# Fitting an antibody Fv to a Sneathia PTS EIIA domain

The surface covered by this antibody lay on a PTS EIIA type-2 domain-containing protein from Sneathia. It combined helical leucines and a valine, a loop bearing methionine and glutamate, and a strand histidine, with several basic side chains among them.

Target sequence: MDKLSSYLSLDLIKLHLNANTKEEMLKEMALLVKDKVTNFDKFYEALLDRESAGSTAMENGLCIPHTRNSYVKEFCIAVGTKEEGIDCSSIDGKKSTVFFLIISNDKTKLEHLDALVKISRVVNDEIATMVLSSTKSKEGFIELIKKLELR

Starting Fv: VH: QVQLVQSGAEVKKPGASVKVSCKASGYTFTDYSINWVRQATGQGLEWMGWMDPGRGRTGYAQKFQGRVTMTRNTSISTAYMELSSLRSEDTAVYYCARGPLLLFPWFAFLMDVWGQGTTVTVSS VL: QSVLTQPPSVSAAPGQKVTISCSGSSSNIALFDVYWYQQLPGTAPKLLIYSDDIRASGIPDRFSGSKSGTSATLGITGLQTGDEADYYCGTADSSSNGGLVFGGGTKLTVL

In silico complex, binder last:
Amino acid sequence: MDKLSSYLSLDLIKLHLNANTKEEMLKEMALLVKDKVTNFDKFYEALLDRESAGSTAMENGLCIPHTRNSYVKEFCIAVGTKEEGIDCSSIDGKKSTVFFLIISNDKTKLEHLDALVKISRVVNDEIATMVLSSTKSKEGFIELIKKLELR
Amino acid sequence: QVQLVQSGAEVKKPGASVKVSCKASGYTFTDYSINWVRQATGQGLEWMGWMDPGRGRTGYAQKFQGRVTMTRNTSISTAYMELSSLRSEDTAVYYCARGPLLLFPWFAFLMDVWGQGTTVTVSS
Amino acid sequence: QSVLTQPPSVSAAPGQKVTISCSGSSSNIALFDVYWYQQLPGTAPKLLIYSDDIRASGIPDRFSGSKSGTSATLGITGLQTGDEADYYCGTADSSSNGGLVFGGGTKLTVL
Repeated sequence: MDKLSSYLSLDLIKLHLNANTKEEMLKEMALLVKDKVTNFDKFYEALLDRESAGSTAMENGLCIPHTRNSYVKEFCIAVGTKEEGIDCSSIDGKKSTVFFLIISNDKTKLEHLDALVKISRVVNDEIATMVLSSTKSKEGFIELIKKLELR
Repeated sequence: QVQLVQSGAEVKKPGASVKVSCKASGYTFTDYSINWVRQATGQGLEWMGWMDPGRGRTGYAQKFQGRVTMTRNTSISTAYMELSSLRSEDTAVYYCARGPLLLFPWFAFLMDVWGQGTTVTVSS
Repeated sequence: QSVLTQPPSVSAAPGQKVTISCSGSSSNIALFDVYWYQQLPGTAPKLLIYSDDIRASGIPDRFSGSKSGTSATLGITGLQTGDEADYYCGTADSSSNGGLVFGGGTKLTVL
């Protein structure tokens, strides 16, 4: 059984996003995976289209932007944090502080679904997002994920 | 081994309420969502709503807002659906079904295990 | 009021092939995963296909799914009399606050 931490890599984690708006956050996160896509502009348009159909901001400061399309070369997860929070129109009205971008294609649909489920189970309360968003290092972020997986 | 077992058939009068139970076994109850789906005789499937058993959070289909309440008792791994102000058109088979636990309803209605159904008849 | 349109019935002889269509919109099928359920007479629905084209565990490969634009299709080859059932498509719908919507169902008769 794979763990959420097995999907993460240090080079796809960006602590302290520069973004102050949802659209800025989506662009900053998309740029982290630029080398994993074949047509960045079309990929980014698909990501925006998905988000506009319904916010991926969950309660307690978690946001899981995602898209599955033919411009994605391989499945991956990018991570961002913003301790101050970004208004992403979550149903509970709270700002989002921890961001998981999931990208996939038709060959990686199972990994995509598995990632959504694992993130939801592991990052499932306000304490989890608070400790993750306060992380000072990428290695520390992954170690916190590993600890959260065990509870 | 994974299964959902529902309470038995109910006969109700218009204006009453009904509460259907759904007992889960063979898996960790709070790791999966519970959906409720109904089907009137000779009709199609109609999704009623979704519940997160761990948090008790719910999302109801717009048609049932104000009349449906979904709850659970995690100590006995049992979900409940209560429908109030019953009418004859509420006569149906009511199913519970588990799906992936996502913190919102947008993405996975992968309902892989279903209860056997509970017939609710509303007659005057 | 189904936002997903299916033909009310289809039929074919044993060994033949059928397709069952599911027509939706930019608020559902175009954006979200499509699921297919089989309901044998007198039984609960059973998951056949998820994520547009992935067979559920134990489903034979003569069942297939596909999606193009705002439409999805269930394909069944090598029809057997045991395939006689109602078939439902389902997907999330953004105009329904992300709730699940089902098609009206298609009755398959194997003659």

Structures and outcomes alike were computed rather than measured, each effect reflecting how a predicted interface was rated. Binder residues carry HC or LC for heavy or light chain, unprefixed residues belong to the target, and numbering is sequential along each chain.

At the start, CDR-H3 laid hydrophobic side chains against R50, G54, M58, H66, L116 and V117. CDR-H2 reached E59 and N124, while LC aspartates paired with R68 and K109. Each candidate was made from the best design so far, called the reference, and compared with it.

## Candidate 1

HC Y32Q + HC R55D + LC S94V sent computed binding sharply down. In the reference, HC Y32 grazed R121, HC R55 hydrogen-bonded to the N124 backbone, and LC S94 rested against A53. An aspartate near E59 might have been repelled, but the candidate could not be placed reliably, leaving the cause open.

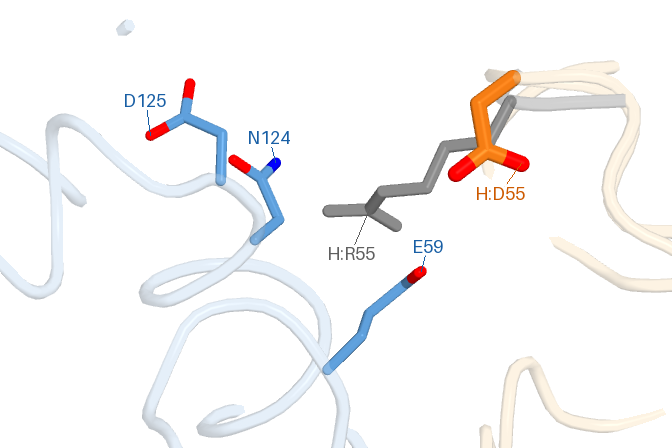
HC R55D overlaid on the reference pose near E59, N124 and D125, with the old side chain gray, the new one orange and target residues blue. The close-ups each come from a single predicted structure, whose polar contacts are dashed; the discussion ignores those that don't recur across predictions.

## Candidate 2

HC F104W + HC W106F + LC S51R was strongly disfavored by the calculation. The original aromatics had covered M58 and G54, respectively, and LC S51 had made a backbone hydrogen bond with K109. No dependable pose emerged, so an unwelcome positive charge beside K109 was only one possible explanation.

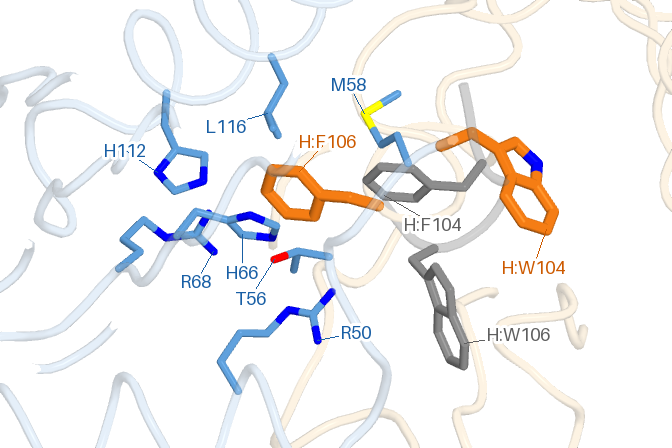
HC W106F and HC F104W overlaid on the reference pose, with R50, M58, H66 and L116.

## Candidate 3

With HC L110Y + LC S51N + LC I54L, predicted affinity was far lower. HC L110 had only brushed L113, whereas LC S51 bonded to K109 and LC I54 lay against the target's K109 and L110. Both LC mutations were chemically modest, but without a credible complex their effects could not be separated from the bulkier tyrosine's.

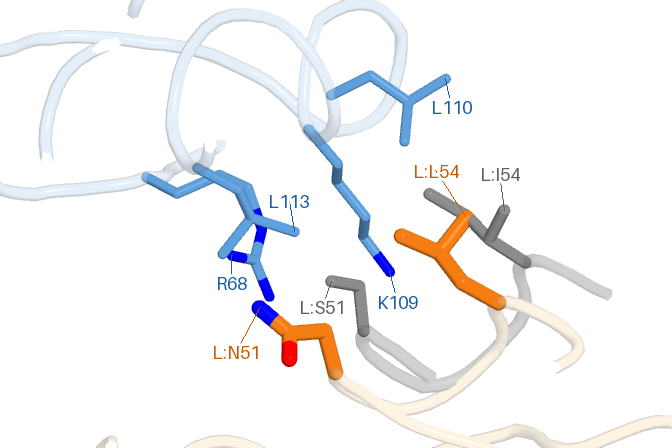
LC I54L and LC S51N beside the target's R68, K109, L110 and L113.

## Candidate 4

LC F32I + LC S51G + LC D52F lowered computed binding steeply. The mutations replaced a ring lying against R50, the serine bonded to K109, and a carboxylate bridging R68 and K109. A less polar surface may have suited this basic patch poorly, although the new arrangement was too uncertain to inspect.

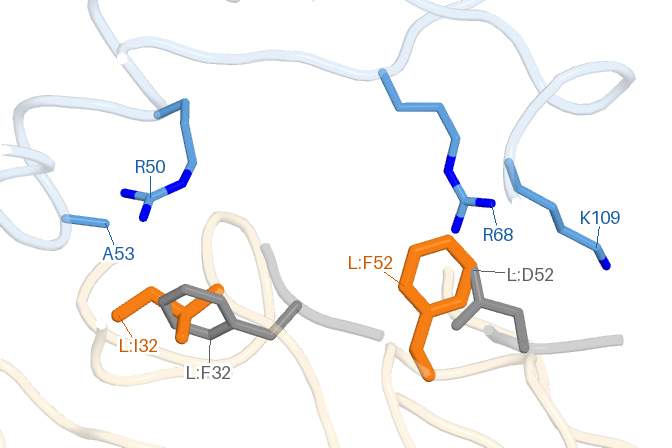
LC D52F and LC F32I with R50, A53, R68 and K109.

## Candidate 5

For HC R55T + LC D33P + LC S94K, predicted affinity was much lower. Proline could not preserve the LC D33 salt bridge to R68, and the residues touching N124 and A53 changed too. Losing an acid while adding a lysine plausibly worked against the target's basic residues, but no trustworthy pose supported that inference.

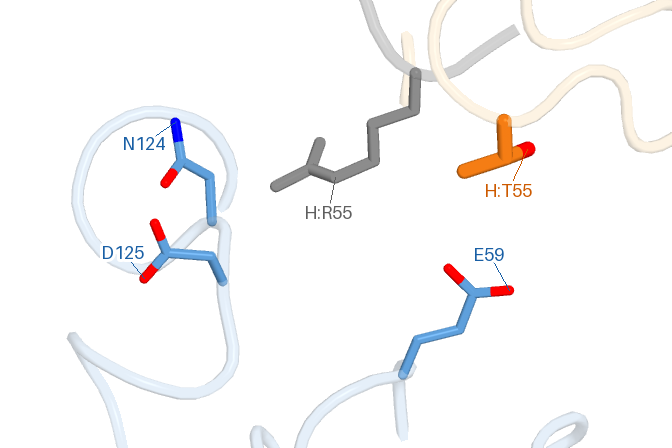
HC R55T near E59, N124 and D125.

## Candidate 6

HC F107L + LC D33I + LC D52E was heavily disfavored in the calculation. HC F107 had leaned on R50 and H66, and both aspartates had paired with R68, LC D52 also reaching K109. One acid was removed and the other lengthened, perhaps upsetting that pairing, though the binder's position was unresolved.

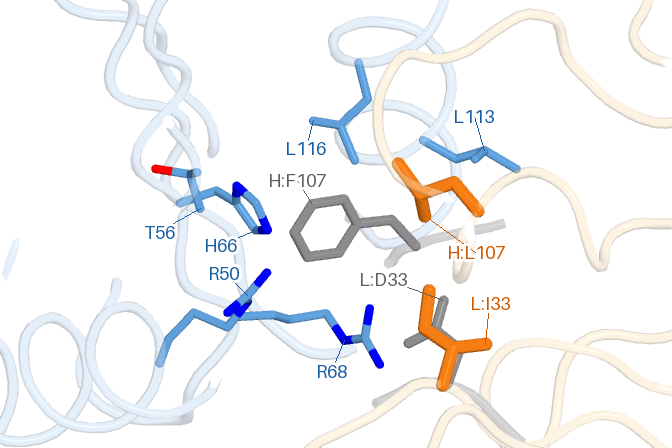
HC F107L and LC D33I overlaid on the reference pose, with R50, H66, R68 and L113.

## Candidate 7

After HC R55S + HC L102Q + HC L103I, computed binding fell a long way, and the starting design remained the reference. The arginine had contacted N124, HC L102 had met L116 and V117, and HC L103 had covered M58. With no reliable structure, the loss could not be traced to any one mutation.

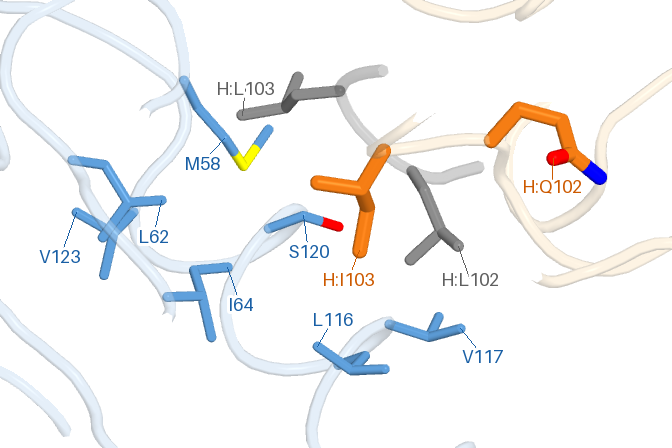
HC L103I and HC L102Q among M58, I64, L116 and V117.

## Candidate 8

HC W106E raised predicted affinity and was carried forward. Tryptophan had rested against G54, whereas glutamate formed a salt bridge with R50 and a hydrogen bond with H66. The position apparently suited a partner for those polar side chains better than a large ring.

Neighboring contacts shifted as well. HC F107 left R50 and H66, while HC F104 gained packing against I64, H66 and L116, so some of the benefit may have been indirect.

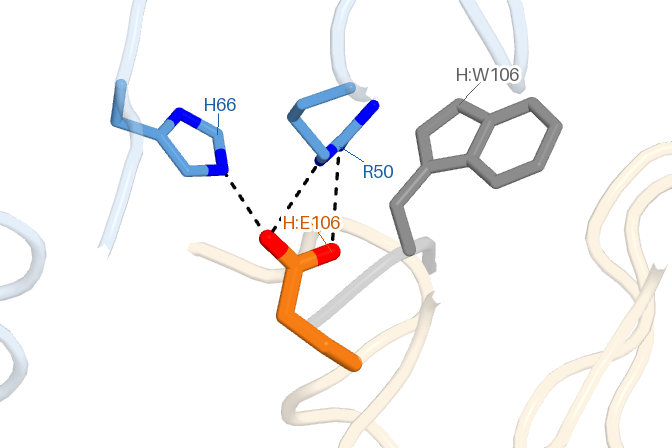
HC W106E with R50 and H66, the earlier binder overlaid on the new pose.

## Candidate 9

LC D52N left computed binding essentially unchanged and was not kept. The aspartate's salt bridge to R68 disappeared, and the similarly sized, neutral asparagine only skimmed K109. That charge therefore seemed dispensable, perhaps because LC D33 could also pair with R68.

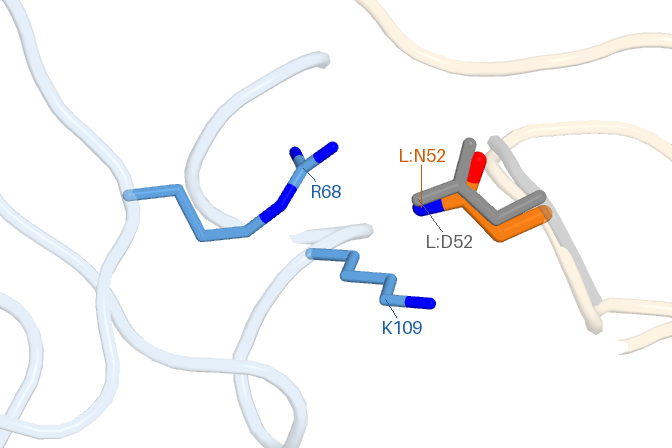
LC D52N beside R68 and K109.

## Candidate 10

With HC L102A, predicted affinity stayed about level, and the reference kept its leucine. That side chain had contacted L116 and V117, while alanine made no persistent contact. Although it looked like useful hydrophobic packing, it apparently contributed little on balance.

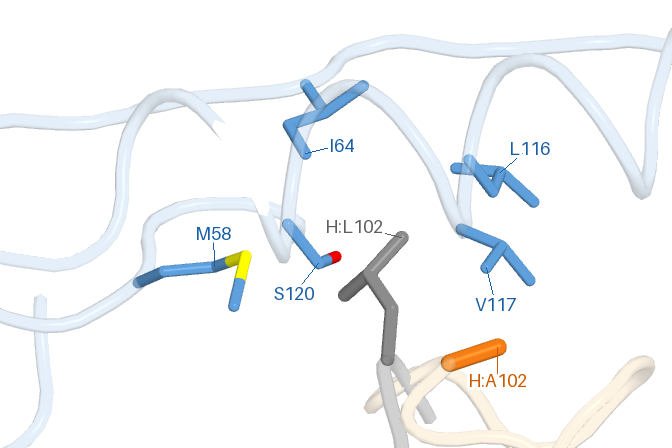
HC L102A with M58, I64, L116, V117 and S120.

## Candidate 11

HC P100L + HC F107Y + LC G98I was favored by the calculation and became the reference. HC L100 reached L113 and V117, where proline had made no lasting contact. HC Y107 preserved the phenylalanine's packing against L113 and L116, and LC I98 lightly touched A53 and G54, which glycine had not engaged. Fuller coverage of the hydrophobic helix face was the likeliest explanation, but none of the mutations was tested alone.

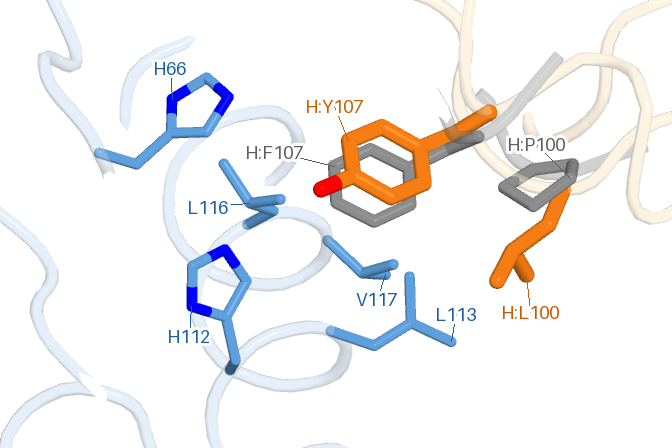
HC F107Y and HC P100L with H66, H112, L113, L116 and V117.

## Candidate 12

HC R55S + HC F104I + HC E106W brought computed binding down and was discarded. Restoring tryptophan exchanged the R50 salt bridge for contact with G54. HC F104 had nestled among T56, M58, I64, H66 and L116, but isoleucine merely grazed the target's S55. HC R55 also gave up faint contacts with E59 and N124. Given candidate 8, losing the glutamate probably contributed.

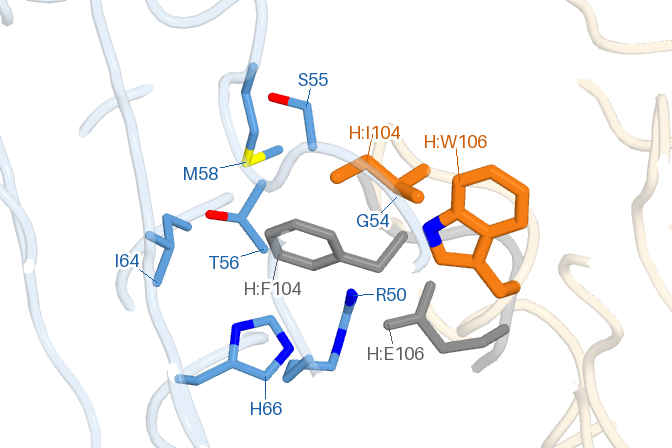
HC F104I and HC E106W with the target's R50, G54, S55, M58 and H66.

## Candidate 13

LC L31V + LC S51R + LC D53T gave far lower predicted affinity. LC L31 had scarcely reached A53, but the other two residues had held K109 through a backbone hydrogen bond and a salt bridge. Adding a positive charge while removing a negative one probably made that lysine a poor neighbor, though the candidate had no well-defined placement.

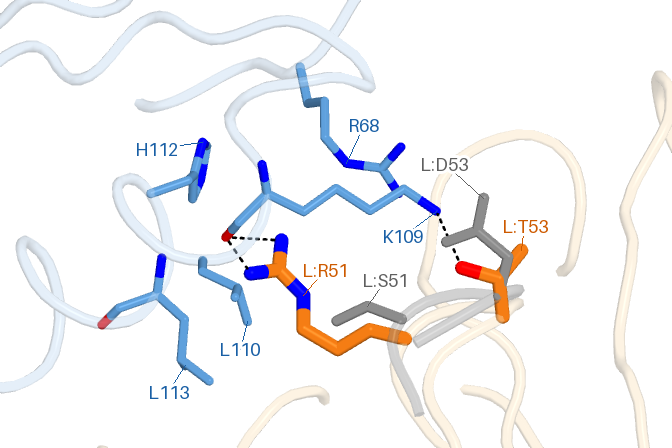
LC S51R and LC D53T near the target's R68, K109, L110 and H112.

## Candidate 14

With HC F104V, computed binding went up, and valine entered the reference. It retained H66 and L116 while giving up the ring's contacts with T56, M58 and I64, so the contacts alone did not explain the gain. A compact side chain may have let the loop settle more comfortably. The similar isoleucine had appeared in a disfavored candidate, but alongside the loss of HC E106.

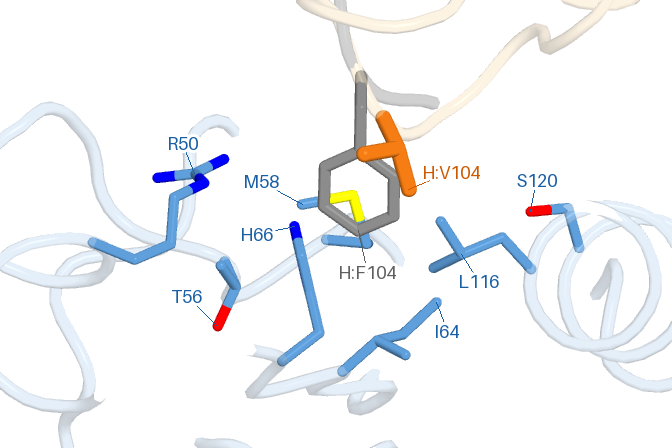
HC F104V among T56, M58, I64, H66 and L116.

## Candidate 15

HC R55H + HC L103H + LC D52W was strongly disfavored by the calculation. HC R55 had by now been making a salt bridge to E59 as well as its N124 backbone bond, whereas histidine only brushed N124. HC H103 kept M58 but exchanged S120 for E59.

LC W52 lay against R68 and K109 in place of the aspartate's salt bridges. Nearby, LC Y50 lost the target's L110 and LC I54 lost K109. Since asparagine had been tolerated, tryptophan's bulk seemed more suspect than its lack of charge, though the HC mutations could also have mattered.

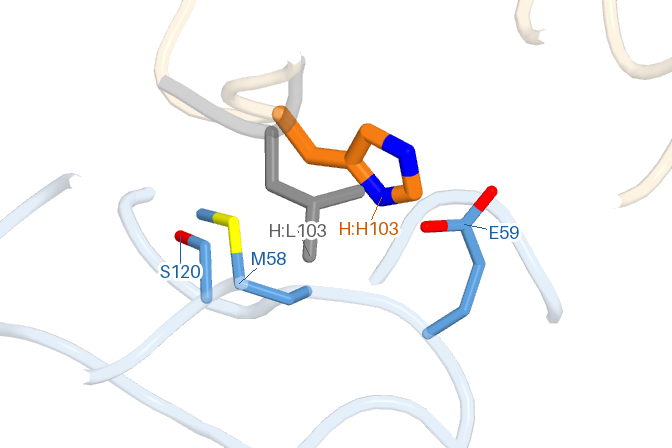
HC L103H with M58, E59 and S120.

## Candidate 16

For HC D52N + HC R55S + HC L101T, predicted affinity was higher, and all three were kept. HC T101 settled against L116 and V117, where leucine had made no consistent contact. HC S55 hydrogen-bonded to E59, replacing the arginine's salt bridge and its bond to N124. Neither residue at HC 52 steadily touched the target.

The added helix packing offered a plausible reason, but credit could not be divided. HC R55S had also appeared in two disfavored candidates, showing how little a combined result said about each member.

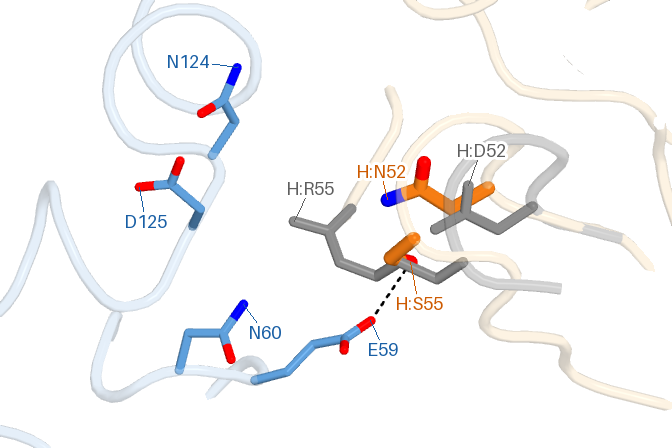
HC R55S and HC D52N near E59, N60, N124 and D125.

## The resulting design

Candidate 16 was the best overall, with predicted affinity far higher than at the start. It carried HC D52N + HC R55S + HC P100L + HC L101T + HC F104V + HC W106E + HC F107Y + LC G98I, and its interface was predicted with confidence.

Final Fv: VH: QVQLVQSGAEVKKPGASVKVSCKASGYTFTDYSINWVRQATGQGLEWMGWMNPGSGRTGYAQKFQGRVTMTRNTSISTAYMELSSLRSEDTAVYYCARGLTLLVPEYAFLMDVWGQGTTVTVSS VL: QSVLTQPPSVSAAPGQKVTISCSGSSSNIALFDVYWYQQLPGTAPKLLIYSDDIRASGIPDRFSGSKSGTSATLGITGLQTGDEADYYCGTADSSSNIGLVFGGGTKLTVL

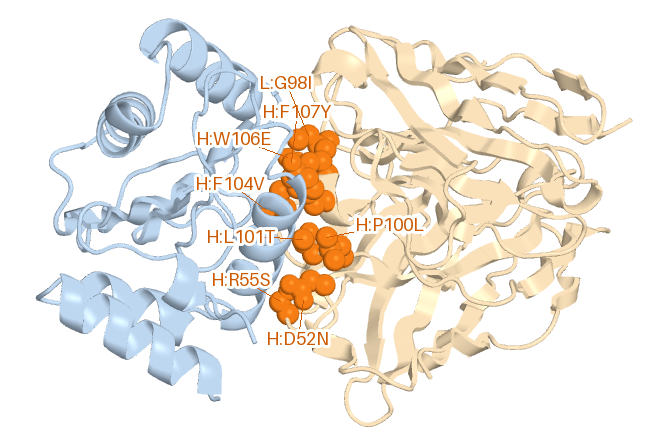
The whole final complex, with the target pale blue, the binder pale orange and side chains that differ from the start as orange spheres.

## What the predictions favored

The predictions favored a CDR-H3 that matched both the oily and the polar parts of the site. HC L100, HC T101 and HC Y107 covered L113, L116 and V117, with the tyrosine also hydrogen-bonding to H112, while HC L103 lay against M58 and S120. The clearest preferences came from single mutations: glutamate over tryptophan at HC 106, facing R50 and H66, and compact valine over phenylalanine at HC 104.

Around that center, the favored design met charges with complementary partners. LC D33 and LC D52 paired with R68, LC D53 with K109, and HC R57 and HC S55 with E59. HC D31 and HC Y32 engaged R121, and LC Y50 and LC I54 supplied hydrophobic cover for the target's L110. The charge at LC 52 and the long side chain at HC 102 each appeared expendable.

The calculation disfavored every combination that removed the acid at LC 33 or LC 53, replaced LC S51, or put a large aromatic at LC 52. Those mutations were never isolated, but together they argued for keeping the surface opposite R68 and K109 small, polar and net acidic, and for avoiding added bulk or positive charge there.